The target was a DUF6265 domain-containing protein from Janthinobacterium agaricidamnosum: MTLLMTLASAALVFAASTSHAAVAAASETESVAKLSWLAGCWHAAGPAPRYEEKWTPASDGSISGTTLGMRDGKYQPFEFAQLRVTEPGQLAYVAKPNGAPPVVFNLLSGGKPNDFTFGNLDNDFPSRIVYHRDNANSLRVSIIGTLKGKFTTVQIPMTRGKCETK

The first working design was this nanobody: EVQLQASGGGLVQAGGSLRLSCAASRSDIVILLMGWYRQAPGKQRELVASIGSFGNTNYPDSVKGRFAISRDNAENTVYLQMNSLKPEDTAVYYCNTYVLFEGDFWGQGTQVTVSS

Predicted structure:
Amino acid sequence: MTLLMTLASAALVFAASTSHAAVAAASETESVAKLSWLAGCWHAAGPAPRYEEKWTPASDGSISGTTLGMRDGKYQPFEFAQLRVTEPGQLAYVAKPNGAPPVVFNLLSGGKPNDFTFGNLDNDFPSRIVYHRDNANSLRVSIIGTLKGKFTTVQIPMTRGKCETK
Amino acid sequence: EVQLQASGGGLVQAGGSLRLSCAASRSDIVILLMGWYRQAPGKQRELVASIGSFGNTNYPDSVKGRFAISRDNAENTVYLQMNSLKPEDTAVYYCNTYVLFEGDFWGQGTQVTVSS
């Protein structure tokens, strides 16, 4: 009788530890998985110069992005970012991910369906970055904040296309 | 059209410091990259420093550790702190912006002269 109760207690301790780890892993994966549609290359509409956002498939709980622009006849990287969970339950857009310090925009709640609004109220401009999924091949990026004392929204419609850079 | 207003140049003794600034005229644009270039007489224009929207920087070896670029995104303004100046830093310094959908814009330049 007594020996069975001690084994049951040890199993509960291991089960609790396993459950916590399993829950954390599932939560992190699910949050990033909601943005898995972003993978690939997206081209901004416009005459010239052309712009591309290049996003990796989800790997190790993150999606990495590069913003490239045509300059001197060549696509050049301008910005690097990651979409990842920075704390349990907190998906973020992490600009300058290898910088000291990185610039973090946390996912805001209460957005419309297919809107992913990332905010940093301590950042000058932008203070919000919105990724809106129109469909599998159409995306709108909005850069929002106060610029020279004026509330400013810049919308960037983008379409999925061939990656122009290696 | 983006007009770039640069200031802060001048004459300084070797080992001294200067701070350059440059403000863009418009408030309806996204500036992806801001930078400083310089051109000495008889030489090609060269990059001195560049900075992206979130503060990622790039410097050539000739100024690394001596010069620091920064930007104020809310004011569309870029700065160059130049320390430990040398006579070979003497040049006209130009600010530049790379604007989403609009490309490159250049300031008029400001003279920096470093005396020995």

The site spanned target strands bearing Tyr51, Arg71, Phe78 and Ile156, and loops bearing Arg50, Pro126 and Lys148. Numbering runs sequentially along each chain, without an antibody scheme. Every structure here was computed, so take each effect on binding as a prediction rather than a measurement.

## Step 1: Y98H and G103Q

In CDR3, Tyr98 lay against target Pro49, Tyr51, Arg71 and Phe78 and hydrogen-bonded to Met70's backbone, while Gly103 grazed the surface. With both replaced, the nanobody was far less likely to bind, by the model, and had no reliable placement. Losing tyrosine's packing probably hurt, though glutamine may have contributed.

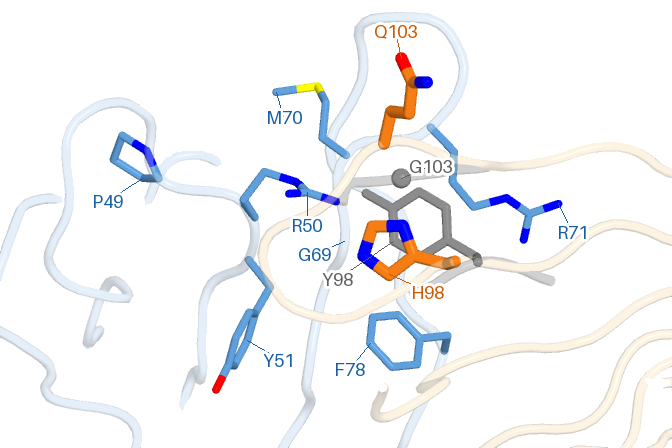
Y98H and G103Q near target Tyr51, Arg71 and Phe78, with old side chains gray, new ones orange and target residues blue. These views use one predicted model apiece and draw its polar contacts as dashes; the text goes by what most predictions agree on, which may be fewer bonds.

## Step 2: L32P

Leu32 of CDR1 touched target Tyr51 and Phe78. Proline made binding less likely in the model. It kept only Phe78, and binder Ser53 lost a hydrogen bond to target Glu79, perhaps because proline distorted the backbone.

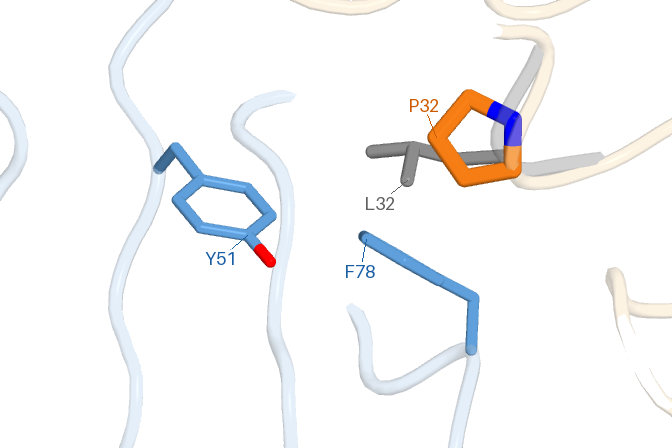
L32P beside target Tyr51 and Phe78.

## Step 3: S53L and F101W

Ser53 of CDR2 hydrogen-bonded to target Glu79; Phe101 of CDR3 touched target Ala44, Tyr51 and Ile156. The model judged this variant more likely to bind, and it became the working design. Leu53 kept the backbone bond and reached target Phe125 and Pro126, while Trp101 met target Ala44, Gly46 and Ile156. Either substitution may have helped by burying more nonpolar surface.

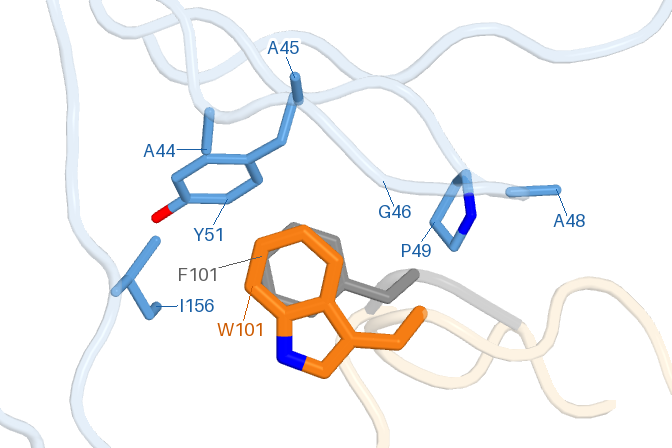
F101W among target Ala44, Gly46, Tyr51 and Ile156.

## Step 4: I29V and F54Q

Ile29 of CDR1 brushed target Leu147; Phe54 of CDR2 nestled among target Glu79, Ala95, Phe105, Pro126 and Ile129. Predicted binding was about as likely as before, and neither substitution stayed. Val29 had no lasting contact, and Gln54 retained only Phe105 and Ile129. New framework bonds to target Arg71 and Asp72 may have compensated.

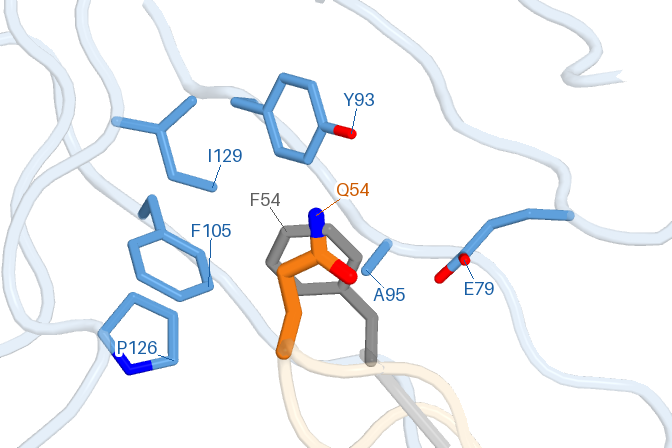
F54Q near target Ala95, Phe105 and Ile129.

## Step 5: F54W

Next, tryptophan replaced Phe54 in that largely nonpolar patch. By the model, this variant was less likely to bind. Trp54 kept the old contacts and added packing and a hydrogen bond with target Tyr93, so the contacts did not explain the decline.

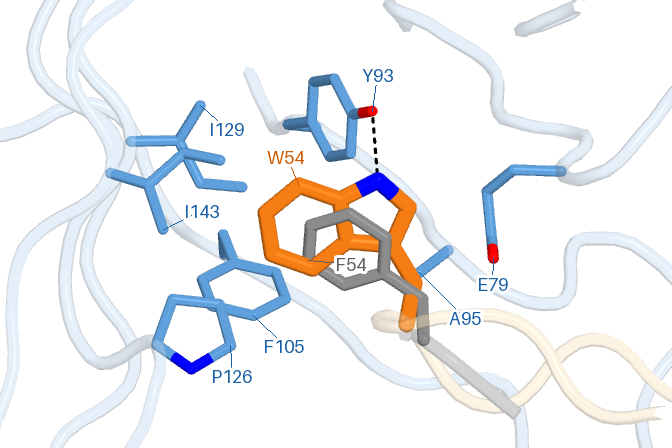
F54W near target Glu79, Tyr93 and Phe105.

## Step 6: G52K

Gly52 of CDR2 scarcely reached target Phe78 and Glu79. Lysine raised the modelled likelihood of binding and joined the working design. It rested against Phe78, suggesting that its long hydrocarbon stem covered a ring glycine had left exposed. Binder Ser27 also gained contacts with target Leu147 and Thr152.

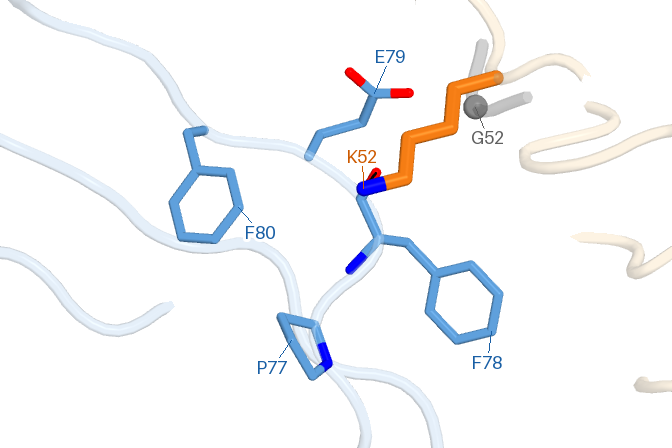
G52K beside target Phe78 and Glu79.

## Step 7: D28M

Asp28 of CDR1 skimmed target Leu147, Thr152 and Val154. With methionine, predicted binding became far less likely. Met28 leaned on Thr152, and binder Ser27 lost its recent contacts. The loop may have shifted, though the size of the drop remained unexplained.

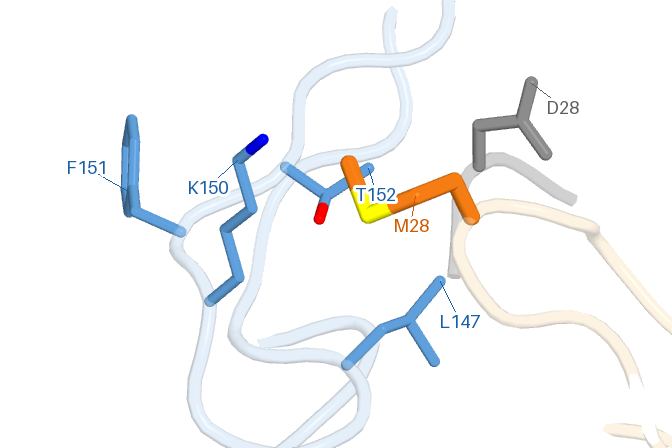
D28M near target Leu147 and Thr152.

## Step 8: Y98F and L100Y

Binder Tyr98 sat against target Arg71 and Phe78 and bonded to Met70's backbone; binder Leu100 touched target Tyr51 and Ile156. The model found the variant about equally likely to bind, so the working design stood. Phe98 kept much of the packing without the bond, and Tyr100 kept both partners. At 98, the ring apparently mattered more than the hydroxyl.

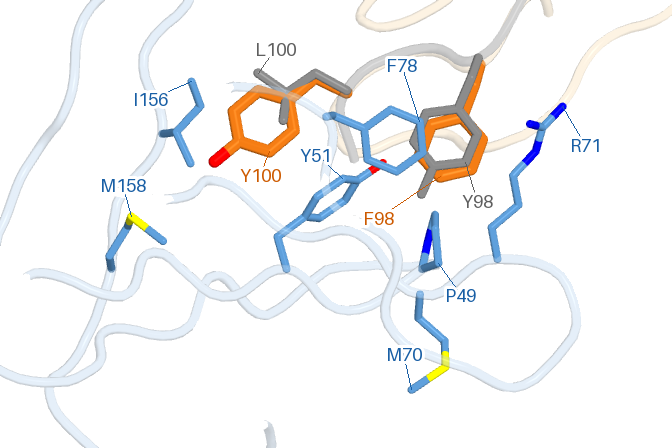
Y98F and L100Y among target Tyr51, Arg71, Phe78 and Ile156.

## Step 9: Y98M

This substitution removed the binder's ring from beside target Pro49, Gly69, Met70, Arg71 and Phe78. Binding was far less likely, according to the model. Met98 held only Phe78, suggesting that a flexible chain could not replace a broad, flat face.

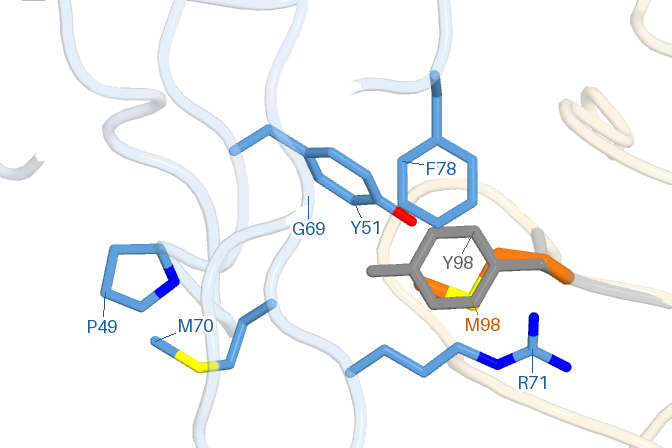
Y98M near target Met70, Arg71 and Phe78.

## Step 10: S27N and W101N

Binder Ser27 contacted target Leu147, Lys148 and Thr152, while Trp101 covered target Ala44, Ala45, Ile156 and Pro157. Together the asparagines made binding more likely, by the model, and both were carried forward. Asn27 made only glancing contacts, but Asn101 met target Tyr51 and hydrogen-bonded to Arg50's backbone. That bond may have helped, although neither substitution was tested alone.

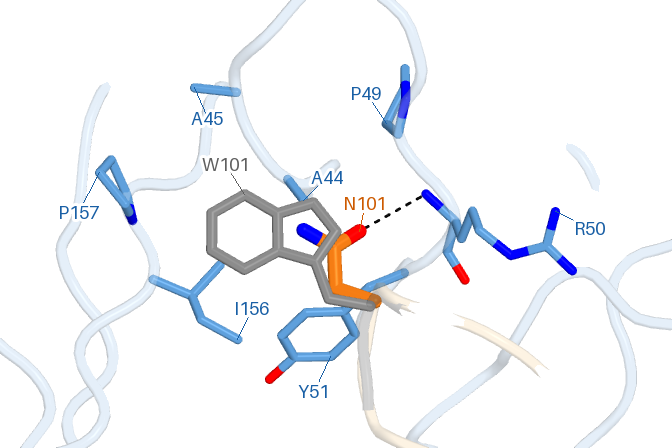
W101N among target Ala44, Arg50, Tyr51 and Ile156.

## Step 11: L33P and D104F

Leu33 of CDR1 touched target Phe78, and Asp104 of CDR3 formed a salt bridge with target Arg71. The computed likelihood of binding fell steeply, and no trustworthy arrangement emerged. Backbone strain from proline, loss of the charge pair, or both could have been responsible.

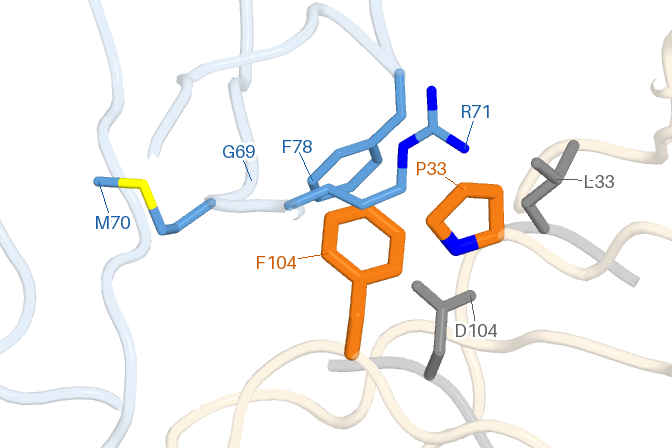
L33P and D104F near target Arg71 and Phe78.

## Step 12: G103D

Binder Gly103 lay just within reach of target Arg50. Aspartate left the predicted chance of binding essentially unchanged and was not kept. It formed a salt bridge with Arg50, whose benefit may have been offset by the cost of shedding water.

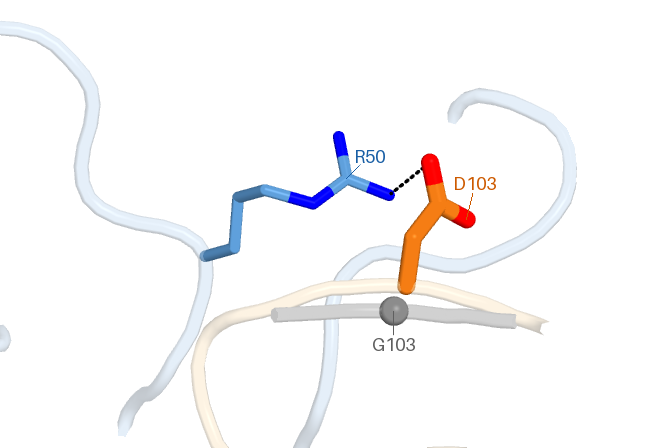
G103D beside target Arg50.

## Step 13: G55L and N56S

In CDR2, Gly55 grazed target Lys96 and Asn56 rested against it. The variant was roughly as likely to bind in the model, and the working design remained. Leu55 found no stable partner and Ser56 hardly reached Lys96, suggesting that this contact contributed little.

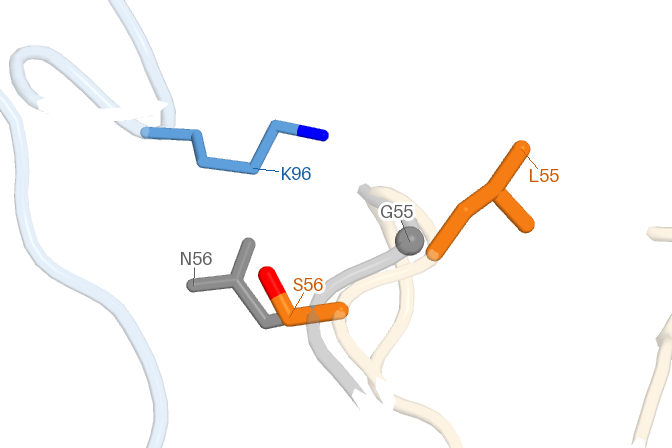
G55L and N56S near target Lys96.

## Step 14: Y98K and G103S

Binder Tyr98 spanned target Gly69, Met70, Arg71 and Phe78, while Gly103 brushed target Arg50. The model rated this pair less likely to bind. Ser103 added little, and Lys98 kept Arg71 and Phe78 but placed a positive charge beside the arginine. Repulsion and the missing ring were plausible causes.

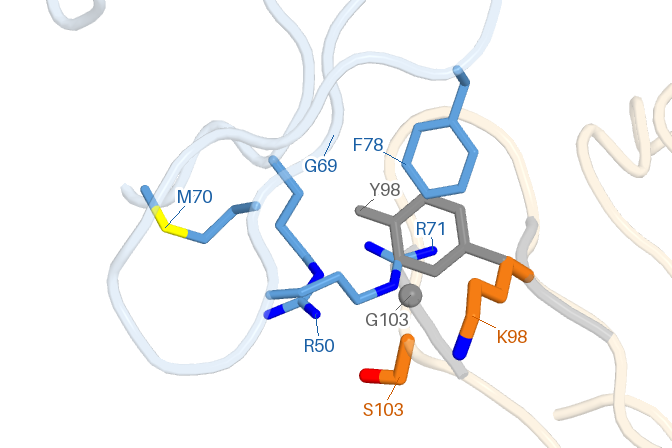
Y98K and G103S near target Arg50, Arg71 and Phe78.

## Step 15: F54S and D104Y

Binder Phe54 touched target Ala95, Val103, Phe105 and Pro126, and Asp104 paired with target Arg71. Replacing both made predicted binding far less likely, with the nanobody's position uncertain. Nonpolar packing and a salt bridge were probably lost together, so the blame could not be divided.

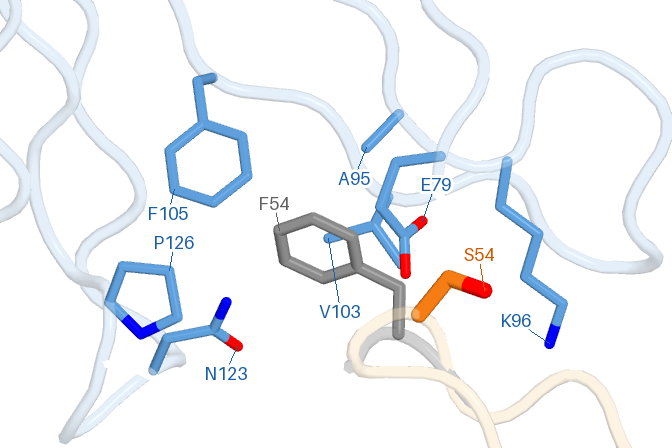
F54S near target Ala95, Phe105 and Pro126, with the variant laid onto the earlier design's pose.

## Step 16: D28I and D104G

Binder Asp28 lightly touched target Leu147, Thr152 and Val154, while Asp104 held target Arg71. By the model, the variant was less likely to bind. Ile28 met Thr152, Gly104 had no lasting contact, and binder Lys52 and Asn101 lost hydrogen bonds. Removing either aspartate could have caused the decline.

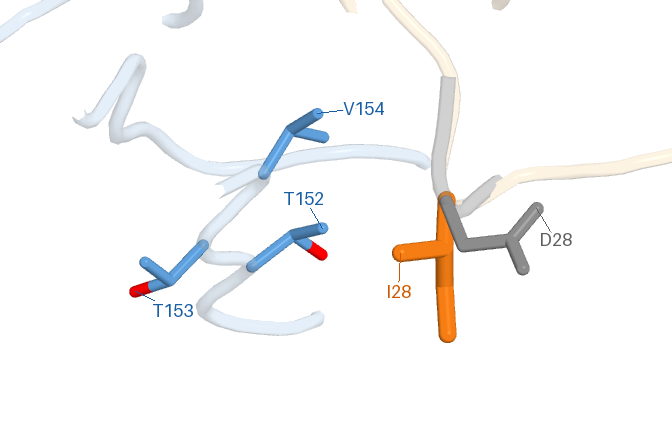
D28I beside target Thr152, Thr153 and Val154.

## Step 17: I29V and K52G

Binder Ile29 skimmed target Phe125, Leu147 and Val154; Lys52 lay against target Phe78 and now bonded to its backbone. The modelled chance of binding dropped sharply. Val29 only grazed Leu147, and Gly52 lost both interactions. Given step 6, losing lysine was the likelier cause.

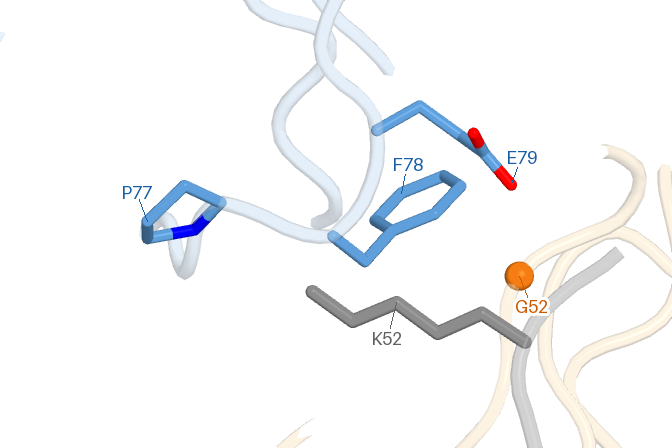
K52G beside target Pro77, Phe78 and Glu79.

## Step 18: L100D

Binder Leu100 bridged target Tyr51 and Ile156. Aspartate left the nanobody less likely to bind in the model. It kept only Tyr51, probably because a short, charged side chain suited this nonpolar surface poorly.

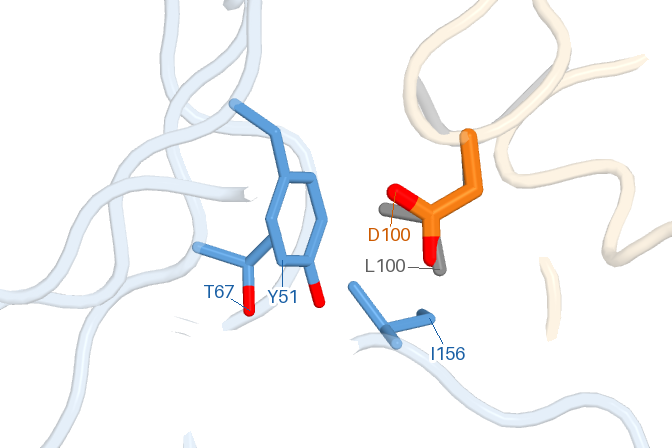
L100D near target Tyr51, Thr67 and Ile156.

## The final design

The best design carried S27N, G52K, S53L and F101N, the last by way of tryptophan. By the model, it was far more likely to bind than the starting nanobody, and its interface was confidently predicted.

Its sequence was: EVQLQASGGGLVQAGGSLRLSCAASRNDIVILLMGWYRQAPGKQRELVASIKLFGNTNYPDSVKGRFAISRDNAENTVYLQMNSLKPEDTAVYYCNTYVLNEGDFWGQGTQVTVSS

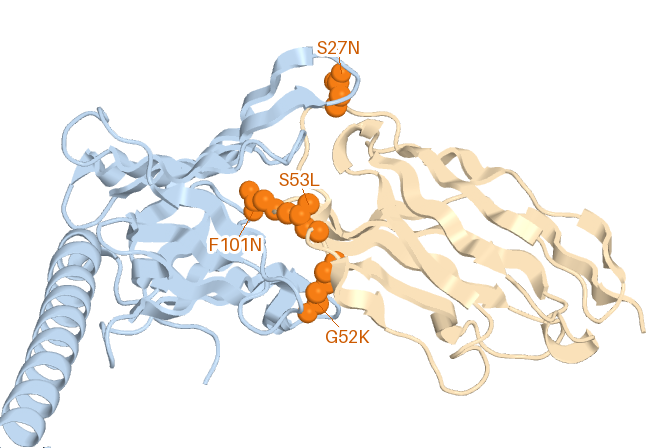
The final complex, with the target pale blue, the binder pale orange and side chains that differ from the start as orange spheres.

So what did this target want? In CDR3, the predictions favored tyrosine or phenylalanine at 98 against target Arg71 and Phe78, and leucine or tyrosine at 100 against target Tyr51 and Ile156. They also supported asparagine at 101 and an aspartate at 104 pairing with target Arg71, though only through paired substitutions.

In CDR2, they favored lysine at 52 against target Phe78 and, less certainly, leucine at 53 beside target Pro126. Phenylalanine at 54 suited the patch around target Phe105, although glutamine was tolerated in one pairing.

The predictions argued against methionine or positive charge at binder position 98, aspartate at 100, tryptophan at 54, proline at 32 and possibly 33, and nonpolar replacements for Asp28. An extra hydrogen bond or salt bridge did not by itself guarantee a better prediction.